Reading the interface of a minibinder against a peptidase A2 domain

The starting design is a 94-residue minibinder that lays several strands and a loop against a peptidase A2 domain-containing protein from an Anaerolineae bacterium. Nothing here is measured: every structure and outcome is a computed prediction.

Starting design: MIVSSEDYDFLLAEAKDEETVEKILREIKEAVKEAKEKGKRLLVMIQDDKPVSENLLFVSIDAETLKAKYTLQANEEKAEFFENLLKRILEALR

Target: MSTRIHLAISKKPARDDPSVIVTRLFTWALFRTFEGIAEPYRAIVDTGAPTSLIPYKIWRHCPVLTLKDIVIQGIADCEECDLPVIEGVIKCTLSDGYTMLPELVIRAHLASEGSDVPLLLGFDAMLERMSLYCAVWDNEAYLELPGNTNK

Backbone model:
């Protein structure tokens, strides 16, 4: 049985150019912490991200299986644009507020305490397991996780 | 509606008027009793009528102690409505 959650389609003026509308897809992400499931955080569904990126304020409370320390190079040619992260395994689930996906075990980049990063959901162990439907013109988007499929 | 997992029950609901609020309060009381019988915690997520709404009340309830932790996110239009809903939920747990 498959499970579908709807995504919120956000259209907002760009901060640096109000004539440009930025469209993003959002879902609720709920992370498993040492004390149970924490409050939901709005997460960007980002098909341009190979790996999810999780802010320190979220993962600091989570059991993490640490895999390695890495530095993500920024677009600009400067060390101050580099993003130090931990590559680790973490548990979370996604929701639209009407239903919830089964809990997922994902590999993610866990941002260091000093970094101010968005919560991004990428492909690795997350979006690659799902179908994404996105029809911005029709104001409709959703993720669908297949249940007990033979795939 | 209630979504069950190994260690939690999740009550997911939409609140838009007094009728839905009253229904939610009744559902929370029933869900707390059921979660206690199953040895589970109860998570409550309440939005208005949009998926992934900017207006969200999240309440985590320890069914044994009835202690609750909560997070409220609401815009200016809906803040008073959801703040009142939170107060009523906390009162219902006593």
């Amino acid at each position: 049985m498959s499970t579908r959650i709807h995504l919120a389609i956000s259209k907002k003026p760009a901060r640096d150019d109000p004539s440009v509308i930025v469209t993003r897809l959002f879902t609720w992400a709920l992370f498993r912490t040492f004390e149970g499931i924490a409050e939901p955080y709005r997460a960007i569904v980002d098909t341009g991200a190979p790996t999810s990126l999780i802010p320190y304020k979220i993962w600091r409370h989570c059991p993490v299986l640490t895999l390695k320390d890495i530095v993500i190079q920024g677009i600009a040619d400067c060390e101050e644009c580099d993003l130090p992260v931990i590559e680790g395994v973490i548990k979370c689930t996604l929701s639209d507020g009407y239903t919830m996906l089964p809990e997922l075990v994902i590999r993610a980049h866990l941002a260091s305490e000093g970094s101010d990063v968005p919560l991004l959901l990428g492909f690795d162990a997350m979006l690659e397991r799902m179908s994404l439907y996105c029809a911005v013109w029709d104001n409709e988007a959703y993720l669908e996780l297949p249940g007990n499929t033979n795939k | 509606m209630i979504v069950s997992s190994e260690d939690y029950d999740f009550l997911l609901a939409e609140a838009k008027d007094e009728e839905t609020v009253e229904k939610i309060l009744r559902e929370i009381k029933e869900a707390v009793k059921e979660a206690k019988e199953k040895g589970k915690r109860l998570l409550v997520m309440i939005q208005d009528d949009k998926p992934v709404s900017e207006n969200l009340l999240f309440v985590s309830i320890d069914a044994e102690t009835l202690k609750a932790k909560y997070t409220l996110q609401a815009n200016e239009e809906k803040a008073e409505f959801f703040e009142n809903l939170l107060k009523r939920i906390l009162e219902a747990l006593r």

The binder's Met45, Gln47 and Leu56 gather around target Trp28. To one side, binder Tyr8 and Phe58 meet the target loop spanning Gly36 to Pro40. To the other, binder Leu12 lies along the target loop spanning Gly97 to Met100, while the binder's own loop, around Pro51 and Val52, reaches target His6, Ala8 and Tyr98.

Each trial edits the working design, meaning the best so far, and is compared with it. Residues belong to the binder unless marked as the target's.

Q: Trial 1 changes loop residue Pro51, which rests against target His6 and Tyr98. Is predicted binding increased, decreased or unchanged by P51Q?

A: Decreased. Gln51 keeps both contacts, but the backbones of Asp49 and Lys50 lose their hydrogen bonds to target Tyr98. Proline's rigid ring probably helps shape the loop.

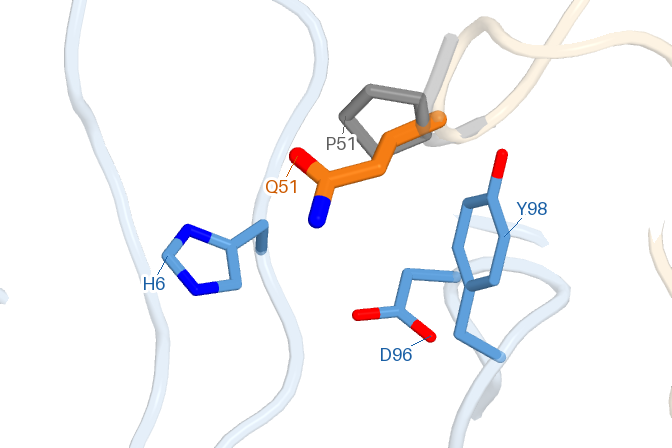
P51Q beside target His6, Asp96 and Tyr98, with the old side chain gray, the new one orange and target residues blue. The close-ups each come from a single predicted structure, whose polar contacts are dashed; the text follows the consensus of the predictions, so the two can differ.

Q: In trial 2, strand residue Val3 grazes target Thr99, Asp49 hydrogen-bonds to target Tyr98, and strand residue Leu56 covers target Trp28 and Pro40. How does V3T+D49N+L56D affect predicted affinity?

A: It decreases greatly, and no reliable bound arrangement emerges. Placing charged Asp56 against nonpolar rings is a plausible cause, though that edit is not isolated.

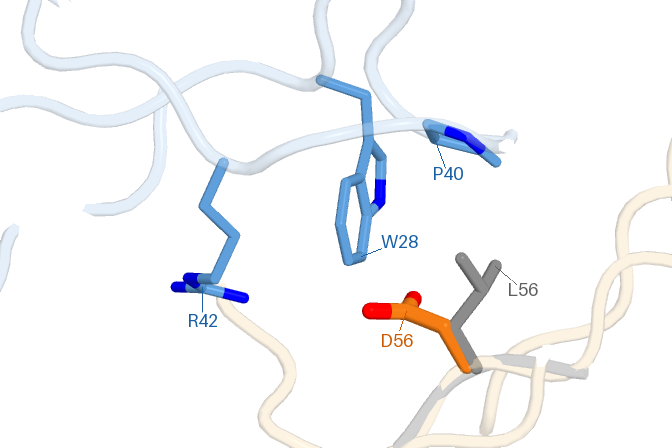
L56D, overlaid on the working design's pose, near target Trp28, Pro40 and Arg42.

Q: In trial 3, strand residue Gln47 hydrogen-bonds to target Trp28 and Asp96, Pro51 meets target His6 and Tyr98, and Val52 nestles among target Ala8, Phe26, Thr27, Trp28 and Asp96. Is Q47W+P51N+V52Y predicted to be affinity-enhancing, affinity-reducing or affinity-neutral?

A: Strongly affinity-reducing. Trp47 touches target Trp28 and Gly97 without the hydrogen bonds, Asn51 has no stable contact, and Tyr52 retains only target Ala8. The aromatic replacements may be too bulky.

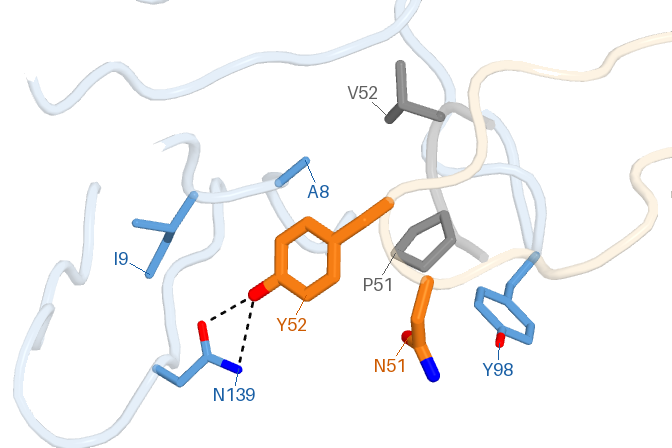
V52Y+P51N near target Ala8, Ile9, Tyr98 and Asn139, with the old binder overlaid on the new pose.

Q: Trial 4 changes strand residue Phe58, which spans target Ala38, Glu39 and Pro40. How would you classify the predicted effect of F58I on binding?

A: Greatly decreased. Ile58 reaches only target Pro40, while Leu43 loses target Ile37 and Leu56 loses target Pro40. The broad ring seems to seat this whole target loop.

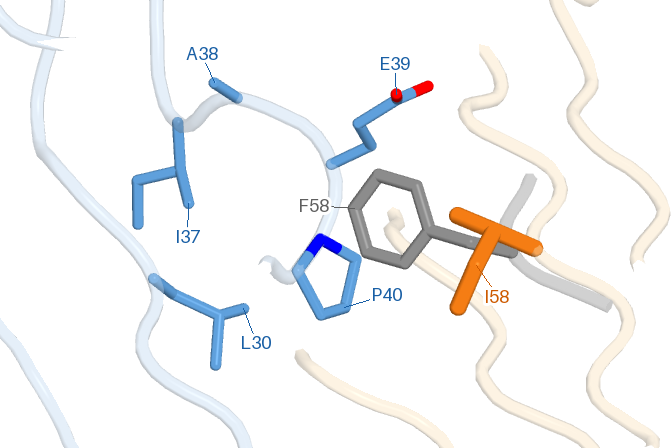
F58I beside target Leu30 and Ile37 to Pro40.

Q: Trial 5 changes strand residue Leu12, which lies along target Gly97 to Met100. What does L12V do to predicted affinity?

A: It decreases. Val12 keeps only target Tyr98, probably because it is too short to span the loop.

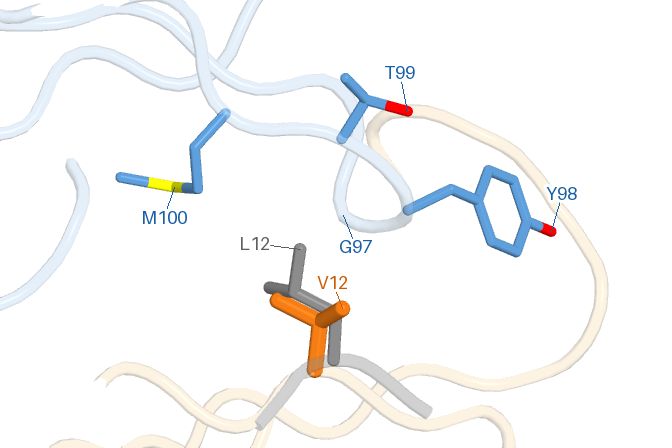
L12V beside target Gly97, Tyr98, Thr99 and Met100.

Q: Trial 6 returns to Val52, which fills the pocket by target Phe26 and makes backbone hydrogen bonds to target Arg42 and Asp96. How would you categorise V52L?

A: Affinity-reducing, as modelled. Leu52 stays in the pocket but loses target Asp96, and the loop's bonds to target Tyr98 disappear. One extra carbon may be enough to displace the backbone.

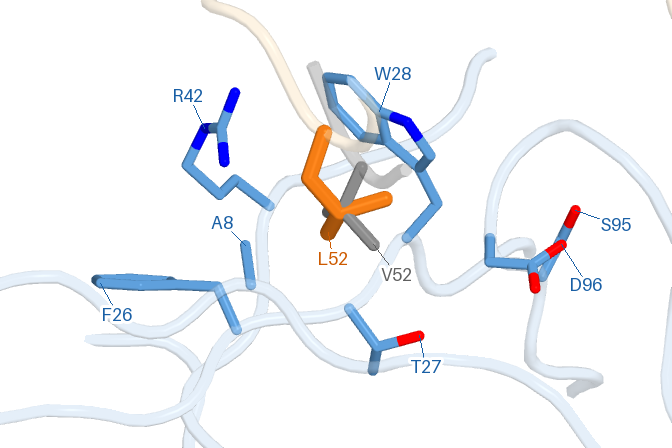
V52L among target Ala8, Phe26, Trp28, Arg42 and Asp96.

Q: In trial 7, loop residue Asp7 forms a salt bridge with target Arg32, Leu12 lines target Gly97 to Met100, and Leu56 covers target Trp28 and Pro40. Is predicted binding increased, decreased or unchanged by D7V+L12R+L56M?

A: Greatly decreased. Val7 cannot form the salt bridge, Arg12 touches and hydrogen-bonds to target Tyr98 alone, and Met56 loses target Pro40. Any of these losses could contribute.

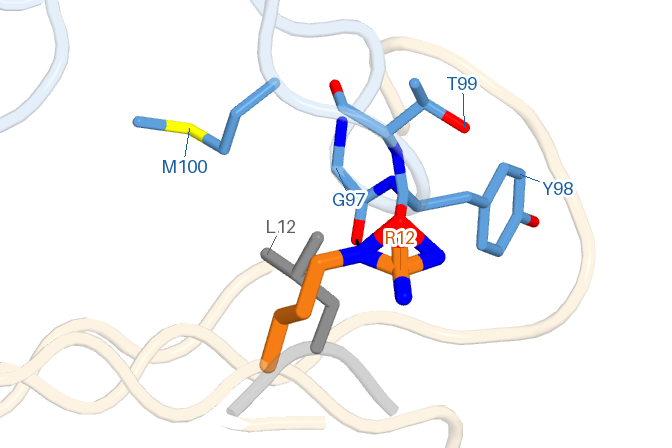
L12R beside target Gly97 to Met100.

Q: In trial 8, Val3 brushes target Thr99, Asp7 pairs with target Arg32, and loop residue Ser53 skims target Trp28 and Arg42. How does V3F+D7E+S53H affect predicted affinity?

A: It decreases greatly. Phe3 gains contact with target Tyr98 to Met100, Glu7 keeps the salt bridge, and the His53 backbone bonds to target Arg42. However, the binder loop loses target His6 and its bonds to target Tyr98, which may outweigh the gains.

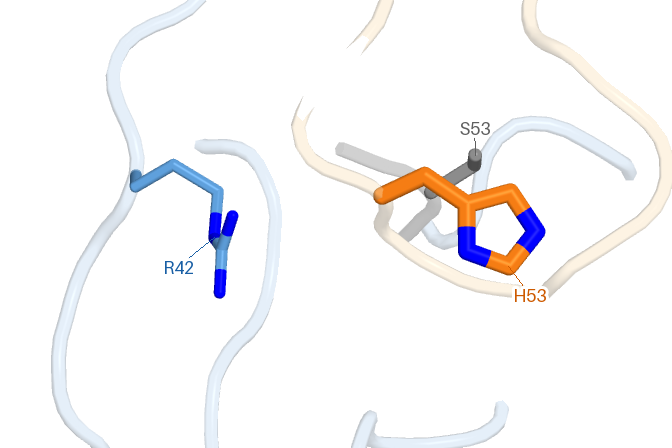
S53H beside target Arg42.

Q: In trial 9, strand residue Tyr8 touches target Gly36 and hydrogen-bonds to the backbone of target Ile37, strand residue Arg41 has no stable contact, and Val52 occupies its pocket. How would you categorise Y8I+R41N+V52F?

A: Strongly affinity-reducing in the prediction. Ile8 keeps only packing against target Ile37, and Asn41 stays unengaged. Phe52 still meets the pocket, but the loop's backbone bonds to target Arg42, Asp96 and Tyr98 vanish. Crowding is probably part of the cause.

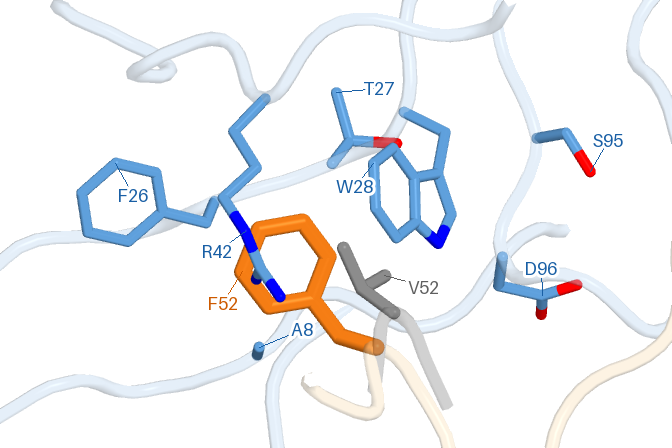
V52F among target Ala8, Phe26, Trp28, Arg42 and Asp96.

Q: Trial 10 changes loop residue Glu54, which only grazes target Arg42. How would you classify the predicted effect of E54N on binding?

A: Essentially unchanged, so the edit is not kept. Asn54 hydrogen-bonds to target Arg42, while Leu12 loses target Gly97. A peripheral hydrogen bond may add little because it competes with water.

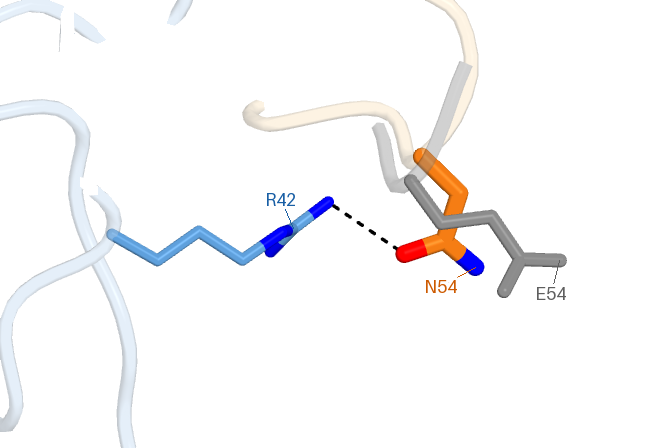
E54N beside target Arg42.

Q: In trial 11, Tyr8 hydrogen-bonds to target Ile37, strand residue Met45 rests on target Trp28 and Pro40, and Gln47 bonds to target Trp28 and Asp96. What does Y8F+M45Q+Q47L do to predicted affinity?

A: It decreases greatly, and the binder cannot be placed with confidence. The edits remove hydrogen-bonding groups and make a nonpolar contact polar, likely mismatching the surface, but their shares cannot be separated.

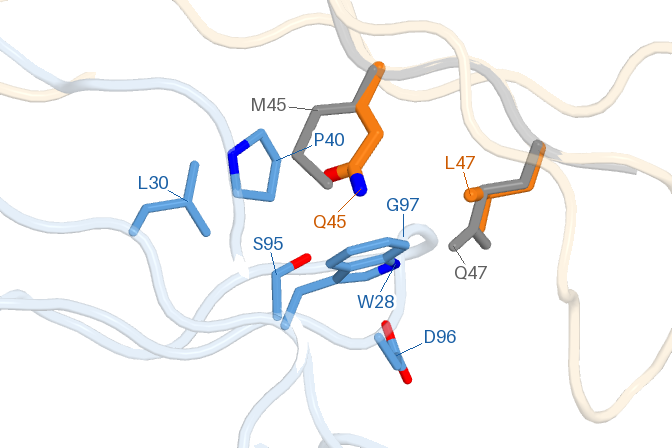
M45Q+Q47L, overlaid on the working design's pose, near target Trp28, Pro40 and Asp96.

Q: Trial 12 changes strand residues Asp9 and Arg41 and loop residue Ala63, none in steady contact with the target. Is D9F+R41K+A63P predicted to be affinity-enhancing, affinity-reducing or affinity-neutral?

A: Affinity-enhancing, and all three edits enter the working design. The new residues also lack stable contacts, so the interface does not explain the gain. An effect on the binder's own fold is possible, with no single edit taking credit.

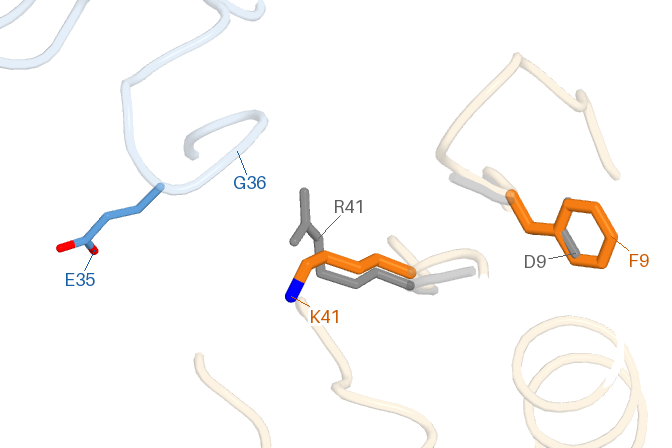
R41K+D9F with target Glu35 and Gly36.

Q: Trial 13 changes loop residue Asp49, whose backbone hydrogen-bonds to target Tyr98. Is predicted binding increased, decreased or unchanged by D49G?

A: Increased, and D49G joins the working design. Gly49 keeps the bond, and Gln47 now touches and hydrogen-bonds to target Tyr98, although Pro51 loses that residue. Glycine permits backbone angles that strain other residues, so it may ease the turn.

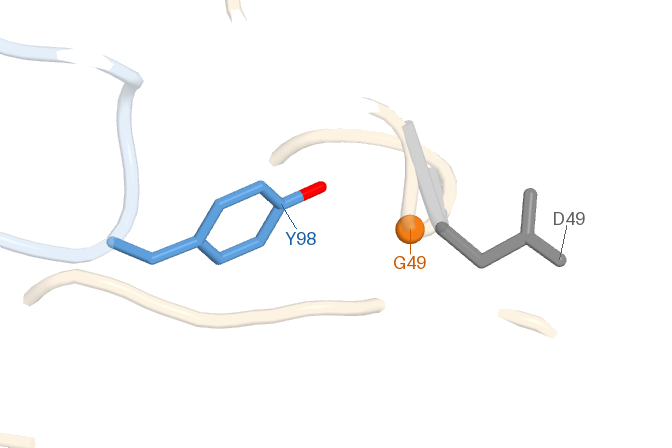
D49G beside target Tyr98.

Q: In trial 14, Gln47 bonds to target Trp28, Asp96 and Tyr98, Val52 fills its pocket, and Ser53 skims target Trp28 and Arg42. How does Q47L+V52M+S53L affect predicted affinity?

A: It decreases greatly. Leu47 loses the hydrogen bonds, and Leu53 takes over target Ala8 and Phe26 while the Met52 backbone bonds to target Trp28. The loop appears to slip out of register.

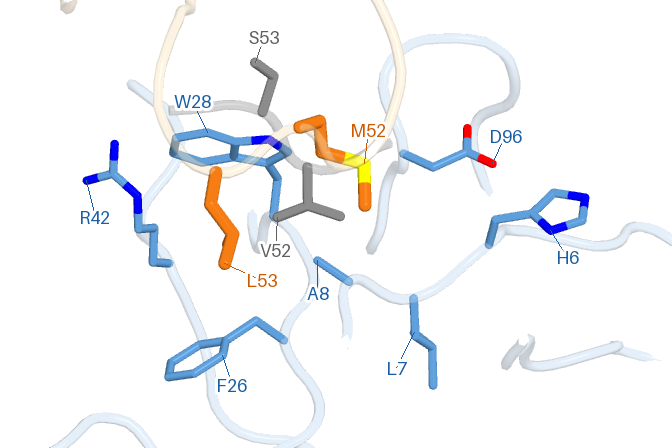
V52M+S53L near target Ala8, Phe26, Trp28, Arg42 and Asp96.

Q: Trial 15 changes strand residue Ala13, which lightly brushes target Gly97 and Tyr98. How would you categorise A13M?

A: About affinity-neutral in the prediction, and not kept. Met13 makes the same faint contacts, suggesting that its extra length points away from the target.

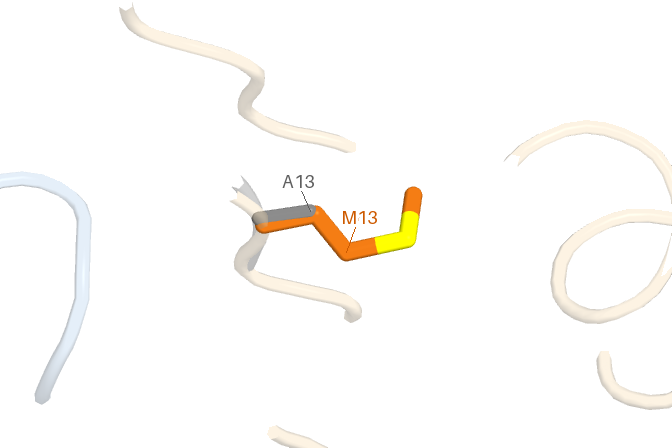
A13M, with no target residue close enough to draw.

Q: Trial 16 changes only Met45, which lies against target Trp28 and Pro40. How would you classify the predicted effect of M45V on binding?

A: Greatly decreased. Val45 loses both partners and merely grazes target Gly97, and Gln47 loses its bond to target Tyr98. The shorter side chain probably leaves a central gap that new peripheral contacts cannot offset.

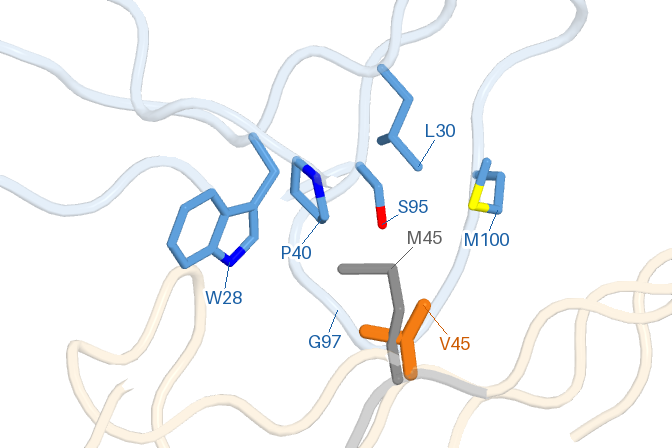
M45V near target Trp28, Leu30, Pro40 and Gly97.

Q: Trial 17 changes three strand residues: Glu14 grazes target Tyr98, Ala15 has no stable contact, and Lys41 brushes target Glu35. What does E14P+A15G+K41Y do to predicted affinity?

A: It decreases. Pro14 rests against target Tyr98, but neither Gly15 nor Tyr41 engages the target, and Phe10 loses target Ile37. Proline and glycine may weaken the strand, and losing lysine's charge could also matter.

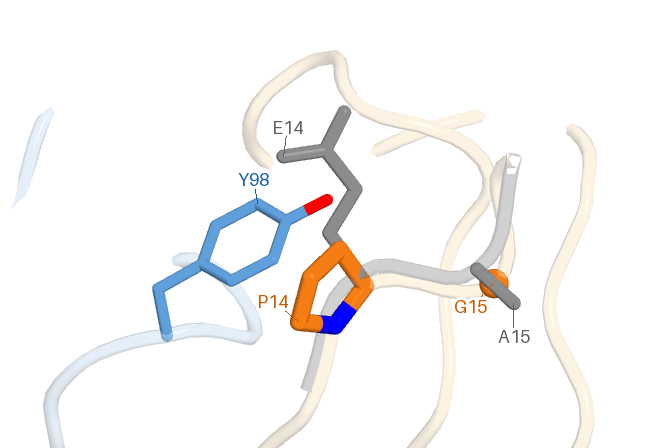
E14P+A15G near target Tyr98.

Q: Trial 18 changes only Lys41, just within reach of target Glu35. Is K41H predicted to be affinity-enhancing, affinity-reducing or affinity-neutral?

A: Affinity-reducing. His41 has no stable contact and Gln47 loses target Tyr98, although Lys69 gains a salt bridge to target Glu35. A positive charge at position 41 may help, but the contacts give no direct explanation.

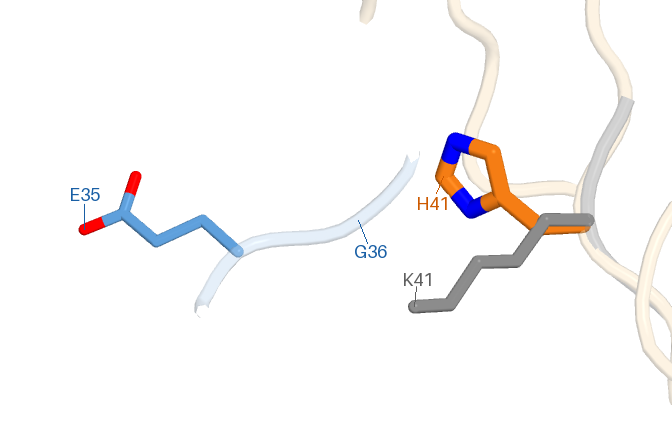
K41H near target Glu35 and Gly36.

The best design overall carries D9F+R41K+D49G+A63P. It is predicted to be far better than the start, with a confidently modelled interface.

Final design: MIVSSEDYFFLLAEAKDEETVEKILREIKEAVKEAKEKGKKLLVMIQDGKPVSENLLFVSIDPETLKAKYTLQANEEKAEFFENLLKRILEALR

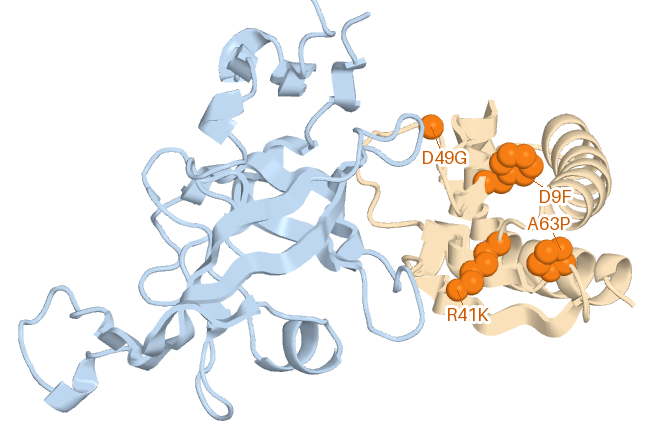
The final complex, with the target pale blue, the binder pale orange and side chains that differ from the start as orange spheres.

Against this target, the predictions favor nonpolar side chains with enough reach: Met45 on target Trp28 and Pro40, aromatic Phe58 across target Ala38 to Pro40, and Leu12 along target Gly97 to Met100. A smaller replacement at each is unfavorable even though it remains hydrophobic. Position 52 instead suits compact valine, with even leucine faring worse.

They also favor a loop that presents its backbone to target Arg42, Asp96 and Tyr98, with flexible Gly49 and rigid Pro51. Lysine is preferred to histidine at position 41. Nonpolar Leu56, the hydrogen bonds of Gln47 and Tyr8, and the salt bridge from Asp7 to target Arg32 look worth preserving, though these positions change only in combined edits. Avoid shrinking the central side chains or making the nonpolar ones polar, crowding the Val52 pocket, and trading the loop's hydrogen bonds for extra contacts at the rim.